# Nanobody substitutions against a phage envelope protein

Target, phage envelope protein: MFTIEQIKAAHSKVKSGADFPAYIQDIKSLGVTFYKTYVTDGHTDYYGPNDYKKSSISSHEAILINDQCETEQFKAALKAHQNGQSDYSTFITMSAKLGIEKWTVCMDKMTCTYFDKKGKAILVEEIPH

Starting nanobody binder, numbered sequentially along its chain: QVQLQESGGGLVQAGGSLRLSCTTSGFTSPFYILSWFRQAPGEEREFVGAISAGSNSTDYADSVKGRFTISRDNAKNTFYLQMNSLKTEDTAVYYCARESHKYYAFSPDVWGQGTQVTVSS

Predicted starting complex, target first:
């Protein structure tokens, strides 16, 4: 089954956003069905069939996720970040403040879904392809 | 401007040890991952290990786990790869890379030039 080593190797080929759909197909071919990134410490869990899971390291010390979710403000922060107007540290800190716990990228649906601490889907994006 | 430079490569006997350095400059974000990769002739670049700048968490490829250790010295802006119990299959060009979060995942976005490690029998 897939390893973090294989995922990192596939990831090293991504030079720009135009490469992301190919990366998704590469890790899908390795057996990844979806992955979840957690705002609290930035780690990613990669899932395969039969409850198979591999986890990345955390990217930062745990930060508190606010209990209140501010959907409209999060959508604005996400768009600003996607347009290159904030770096990751700013975006992830703001996501925590605005009540976002995690996002899930689904290989089959080609979607990214953002969740609050109660497990409610706040926003569903289609991944460009 | 973010820059990475590896040093410390060379020729070493199997079973020996070698310490690589990756000197960093221009890092403005506290949340990044510093990774080591290697590439042998005719092979794809493969992951060796990583350290999170924000949490000091580490991970290693199975082939090097228990033999290689990543550490950092913040006063010198330097990350180290300590390689022990070296094997001939560890012969490769070793690269450090800064990973940042783009397009829903961490990805290498800055690479060093690489340093050659040759392990002789």
């Amino acid at each position: 089954m897939f390893t973090i080593e294989q995922i990192k190797a596939a990831h090293s080929k991504v030079k720009s956003g135009a490469d992301f759909p190919a990366y998704i197909q590469d890790i899908k071919s390795l057996g990844v069905t979806f992955y979840k990134t957690y705002v609290t410490d930035g780690h990613t869990d990669y899932y395969g069939p039969n409850d198979y899971k591999k986890s990345s390291i955390s990217s930062h010390e745990a930060i508190l996720i606010n209990d209140q979710c501010e959907t409209e403000q999060f959508k604005a922060a996400l768009k600003a970040h996607q347009n290159g107007q904030s770096d990751y540290s700013t975006f992830i800190t703001m996501s925590a403040k605005l009540g976002i716990e995690k996002w899930t990228v689904c290989m089959d649906k080609m979607t990214c879904t953002y969740f609050d601490k109660k497990g409610k889907a706040i926003l569903v994006e289609e991944i460009p392809h | 401007q973010v820059q990475l430079q590896e040093s410390g490569g060379g020729l070493v006997q199997a079973g020996g040890s070698l310490r690589l350095s990756c000197t960093t400059s221009g890092f403005t974000s506290p949340f990044y991952i510093l990774s080591w990769f290697r590439q042998a002739p005719g092979e794809e670049r493969e992951f060796v290990g990583a350290i999170s700048a924000g949490s000091n968490s580490t991970d290693y490829a199975d082939s090097v786990k228990g033999r290689f250790t990543i550490s950092r010295d913040n006063a010198k802006n330097t990350f180290y790869l300590q390689m022990n119990s070296l094997k001939t299959e560890d012969t490769a060009v070793y690269y450090c890379a800064r990973e940042s979060h783009k397009y829903y995942a961490f990805s290498p976005d800055v690479w060093g030039q690489g340093t050659q490690v040759t392990v002789s029998s």

All structures and outcomes here are computed predictions, and no binding was measured.

## CDR2 and its glycines

How does the binder respond to S52G in CDR2?

Prediction: It ranks better and becomes the parent sequence, on which candidates are built. Binder S52 hydrogen-bonds to the backbone of target S58 and S59, whereas glycine only grazes target I57 and S58. The pose shifts, pairing the backbones of binder Y32 and target S59 but breaking binder E44's salt bridge to target K13. Removing the side chain may let the binder settle more comfortably.

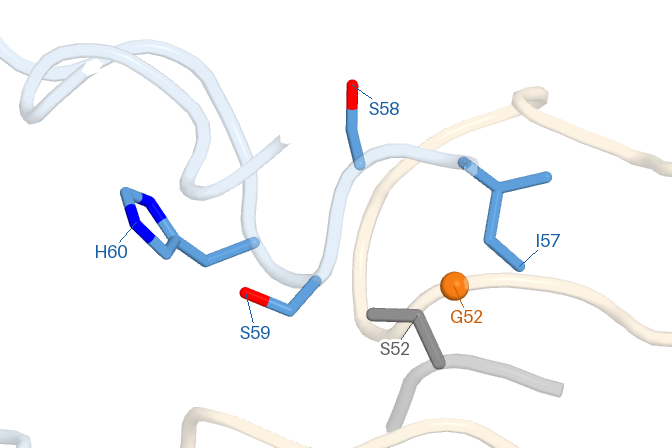
S52G beside target I57, S58, S59 and H60, with the old side chain gray, the new residue orange and the target blue. Here and below, any dashes link polar atoms that lie close in one sampled model; some don't hold up in repeat predictions, and the text doesn't count them.

What happens when G54A adds a methyl group nearby?

Prediction: Predicted affinity falls, so G54 stays. The glycine only brushes target E61, while alanine forms backbone hydrogen bonds with target S59 and E61 and rests against H60. These gains do not explain the result, though binder A105 loses a backbone bond to target H11.

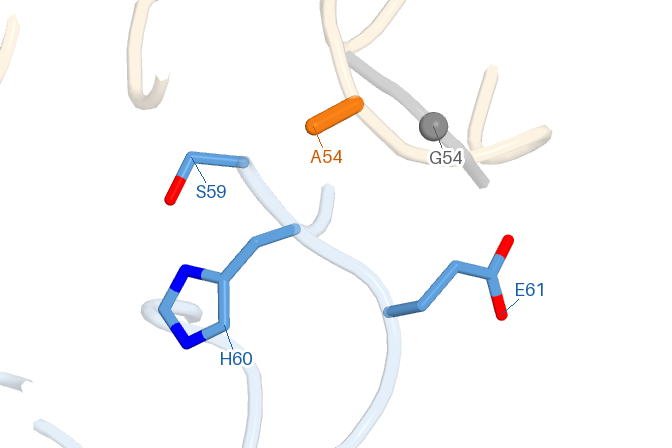
G54A with target S59, H60 and E61.

## CDR3 and the neighboring loops

What does F106L, replacing a CDR3 ring with a branched side chain, do?

Prediction: The candidate comes out ahead, and L106 is carried forward. Phenylalanine lies against target S59 and Y88; leucine keeps the Y88 contact and adds a backbone hydrogen bond to target H11. Binder F37 and F47 also gain contact with target K8, so the benefit may lie in how the whole nanobody sits.

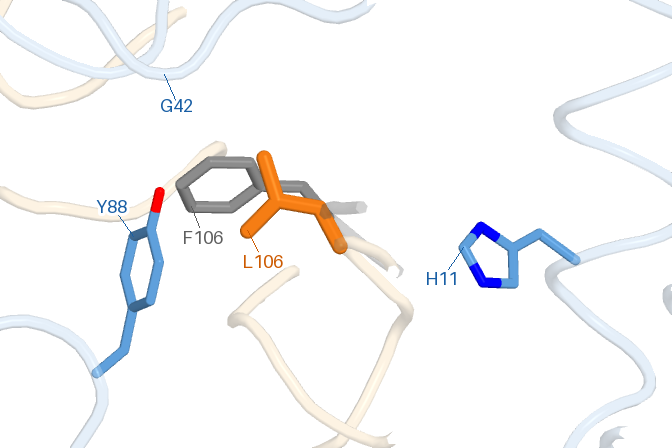
F106L with target H11, G42 and Y88, the old binder laid onto the new pose.

How does a larger CDR3 ring, H101Y, fare?

Prediction: It ranks about the same, and the parent sequence keeps histidine. Both rings press against target Y88 and W103. Tyrosine adds a hydrogen bond to W103 while binder Y104 loses its backbone bond to that residue, possibly an even trade.

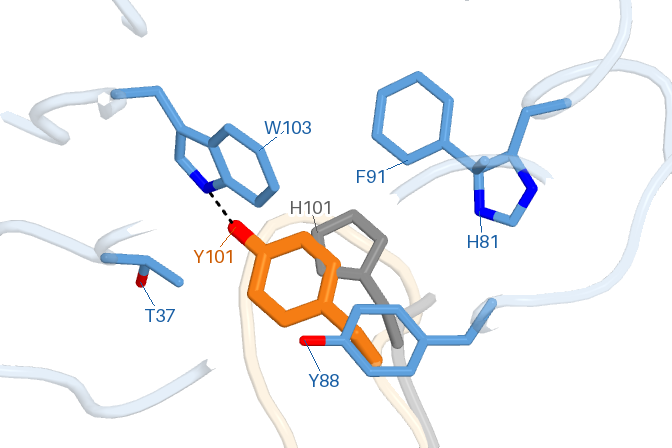
H101Y among target T37, H81, Y88, F91 and W103.

What follows from combining G54A, S55G and L106E?

Prediction: The combination ranks worse and is set aside. Binder position 54 loses the backbone bonds it now makes with target S59 and E61, and position 55 lets go of target S58 and H60. Binder E106 keeps the backbone bond to target H11 but loses the packing against Y88, whose ring probably suits a nonpolar partner better. No single substitution can take the blame.

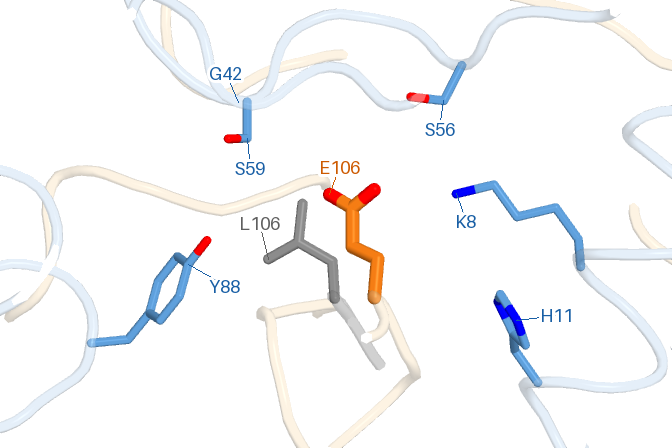
L106E with nearby target residues, including K8, H11, S59 and Y88.

Does Y32L in CDR1 change the ranking?

Prediction: The candidate comes out level, so Y32 stays. Tyrosine skims target S59, whereas leucine settles against target Y88. Binder F31 gains contact with target I63, but binder G54 loses its backbone bond with target E61, and such changes may cancel.

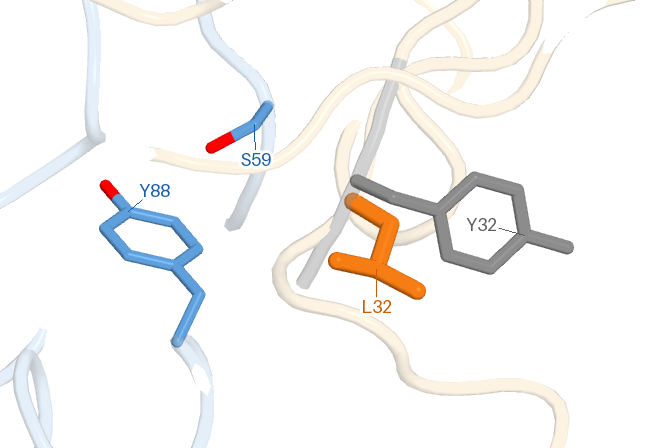
Y32L beside target S59 and Y88.

What about H101F, a CDR3 ring with no polar group?

Prediction: Predicted affinity holds steady, and histidine again remains. Phenylalanine keeps the contacts with target Y88 and W103 and reaches T37, while binder Y104 loses its backbone bond to target W103. This site appears to accept several aromatic side chains.

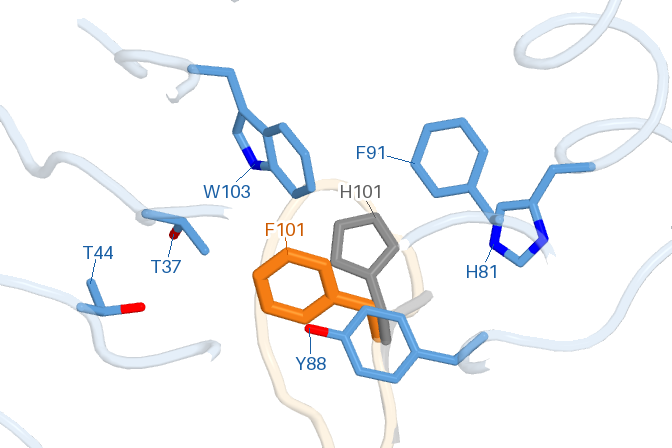
H101F among target T37, T44, H81, Y88, F91 and W103.

How do G52L, S55L and L106T act together?

Prediction: This candidate ranks far worse and is dropped. It cannot be placed reliably on the target, so its contacts are unknown. In the parent sequence, small G52 and hydrogen-bonding S55 lie beside target S58, and L106 meets target Y88. Two leucines might crowd CDR2, and threonine might cover Y88 poorly, but these effects cannot be separated.

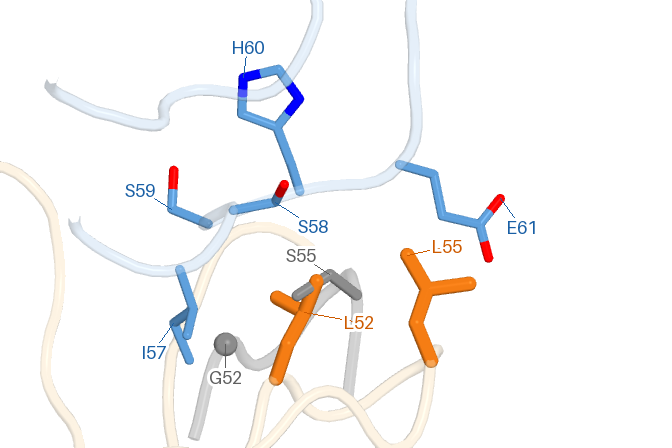
S55L and G52L with target I57, S58, S59, H60 and E61.

What if G52S restores serine, now that the binder carries L106?

Prediction: Serine comes out behind, and G52 is kept. It hydrogen-bonds to the backbone of target S58, but binder S55 loses its own bond there, and binder G54 loses its backbone bonds with target S59 and E61. Both directions of the swap favor glycine, suggesting that a side chain here hinders the loop's fit.

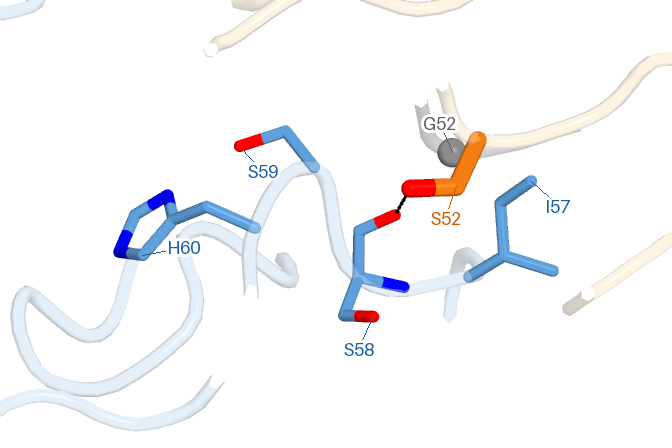
G52S beside target I57, S58, S59 and H60.

What is the effect of S107V in CDR3?

Prediction: Predicted affinity rises, and V107 joins the parent sequence. Serine and valine both lean on target H11, in a helix. Elsewhere, binder P30 gains contact with target S89, and binder Y104 loses its backbone bond to target W103. The contacts offer no clear explanation, although nonpolar valine may cover the histidine ring better.

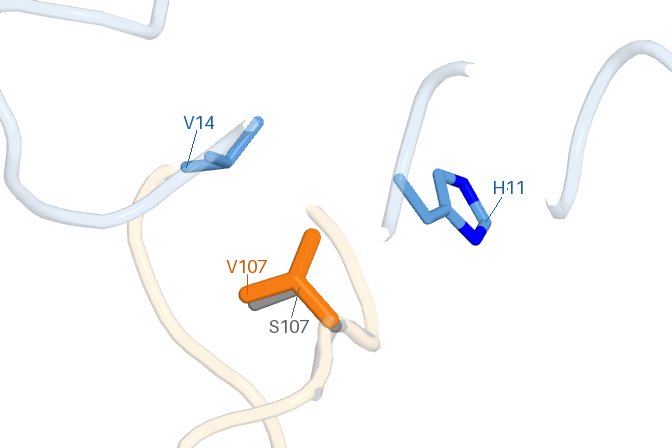
S107V next to target H11 and V14.

Where do S29D in CDR1 and H101Y and L106F in CDR3 take the binder?

Prediction: Together they rank better, and all three are carried forward. Binder S29 hardly reaches the target, but D29 hydrogen-bonds to target S89 and the backbone of Y88 and S89, despite the like charge of target D87 nearby. Aspartate often suits the start of a helix like this one.

Binder Y101 trades histidine's hydrogen bonds to target H81 for bonds to target T37 and W103, and binder F106 adds contact with target S59. H101Y alone was neutral on an earlier parent sequence, which hints that the gain involves the other substitutions or the combination.

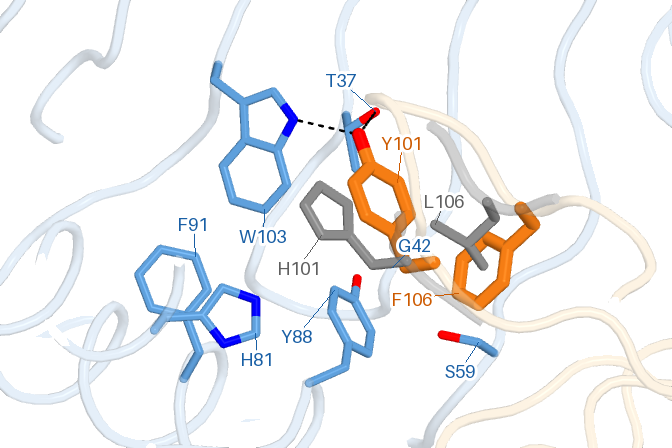
H101Y and L106F with target residues including T37, S59, H81, Y88 and W103.

## The CDR2 backbone

How does a long polar side chain, G54Q, compare with glycine?

Prediction: The two rank about equally, and G54 stays. Glutamine preserves the backbone bonds with target S59 and E61 and adds contact with H60, while binder S55 loses a hydrogen bond to target S58. The earlier G54A result is therefore unlikely to reflect a simple lack of room.

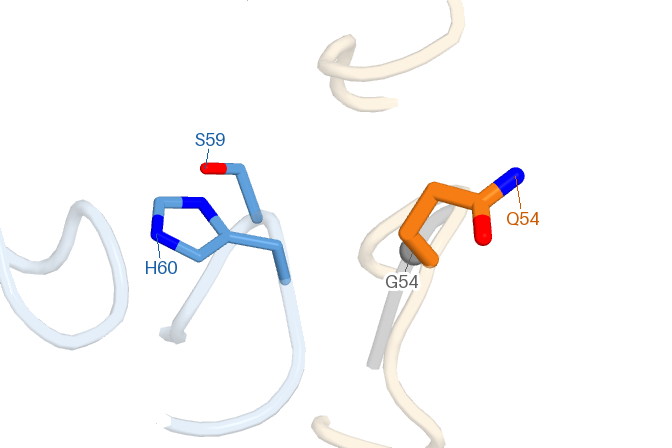
G54Q beside target S59 and H60.

## Charges and rings in CDR3

Does shortening an acidic side chain with E99D matter?

Prediction: Predicted affinity is essentially unchanged, and E99 is retained. Either acid forms a salt bridge with target K8, so this pairing seems to tolerate the difference in reach.

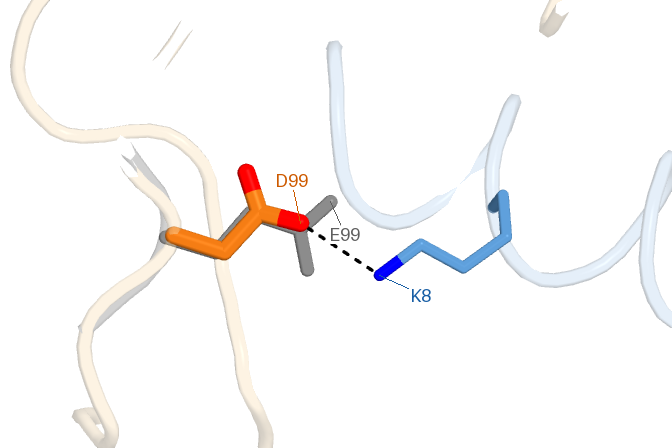
E99D with target K8.

What comes of removing a hydroxyl group with Y104F?

Prediction: The candidate roughly ties with the parent sequence, which keeps Y104. Phenylalanine loses the hydrogen bond and packing with target E125, but still nestles among target F20, V105, C112 and I127 and keeps the backbone bond to Y35. Filling this nonpolar patch probably matters more than the hydroxyl.

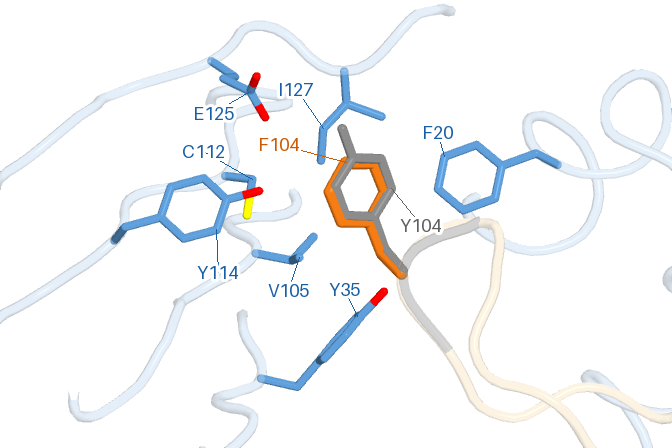
Y104F among target F20, Y35, V105, C112, Y114, E125 and I127.

How does Y101K, exchanging a ring for a flexible positive side chain, turn out?

Prediction: It comes out behind, so Y101 remains. Lysine still lies along target Y88 and W103, but it loses contact with T37 and the hydrogen bonds to T37 and W103. Binder A105 also leaves target H11. Since phenylalanine matched histidine earlier, the missing ring or added charge is a likelier cause than the lost bonds.

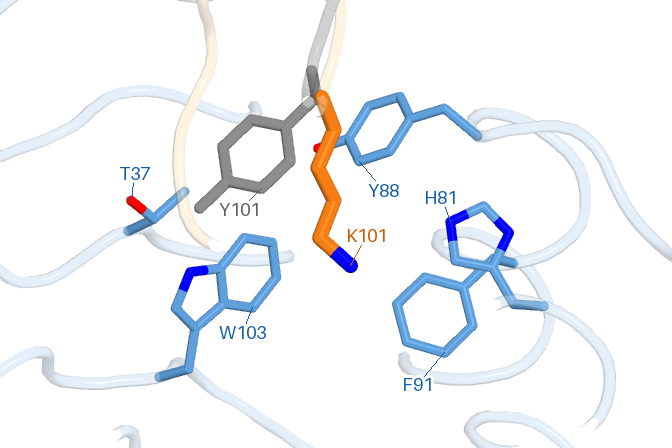
Y101K among target T37, H81, Y88, F91 and W103.

## The whole interface

The best candidate overall carries S29D, S52G, H101Y and S107V, with position 106 back at phenylalanine. It ranks far better than the start, and its interface is predicted with confidence.

Its sequence: QVQLQESGGGLVQAGGSLRLSCTTSGFTDPFYILSWFRQAPGEEREFVGAIGAGSNSTDYADSVKGRFTISRDNAKNTFYLQMNSLKTEDTAVYYCARESYKYYAFVPDVWGQGTQVTVSS

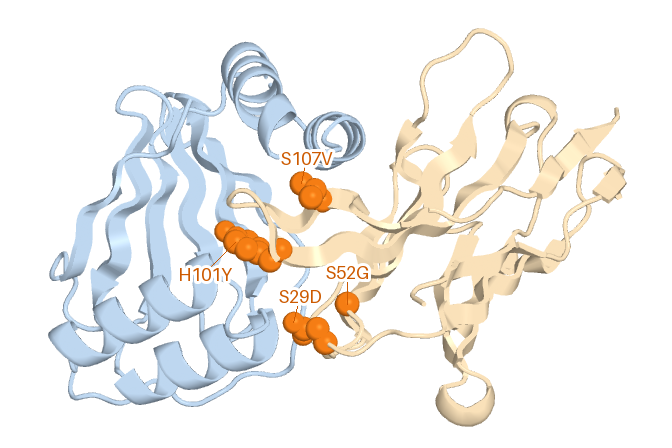
The whole complex, with the target pale blue, the binder pale orange and side chains that differ from the start as orange spheres.

In CDR3, the predictions favor an aromatic ring at 101 against target Y88 and W103, either tyrosine or phenylalanine at 104 beside target F20, and either acid at 99 opposite target K8. They also favor leucine or phenylalanine at 106 against target Y88, and valine over serine at 107 beside target H11.

In CDR2, they favor glycine at 52, with the backbone at 54 and serine at 55 bonding to the target loop from S58 to E61. In CDR1, aspartate at 29 appears to suit the helix beginning at target Y88, though it was tested only in combination. Binder F31, Y103 and framework residues such as F47 also make contacts but were never varied.

The predictions argue against serine at 52, alanine at 54 and lysine at 101, and against combinations that replace binder S55 while putting a polar or charged residue at 106.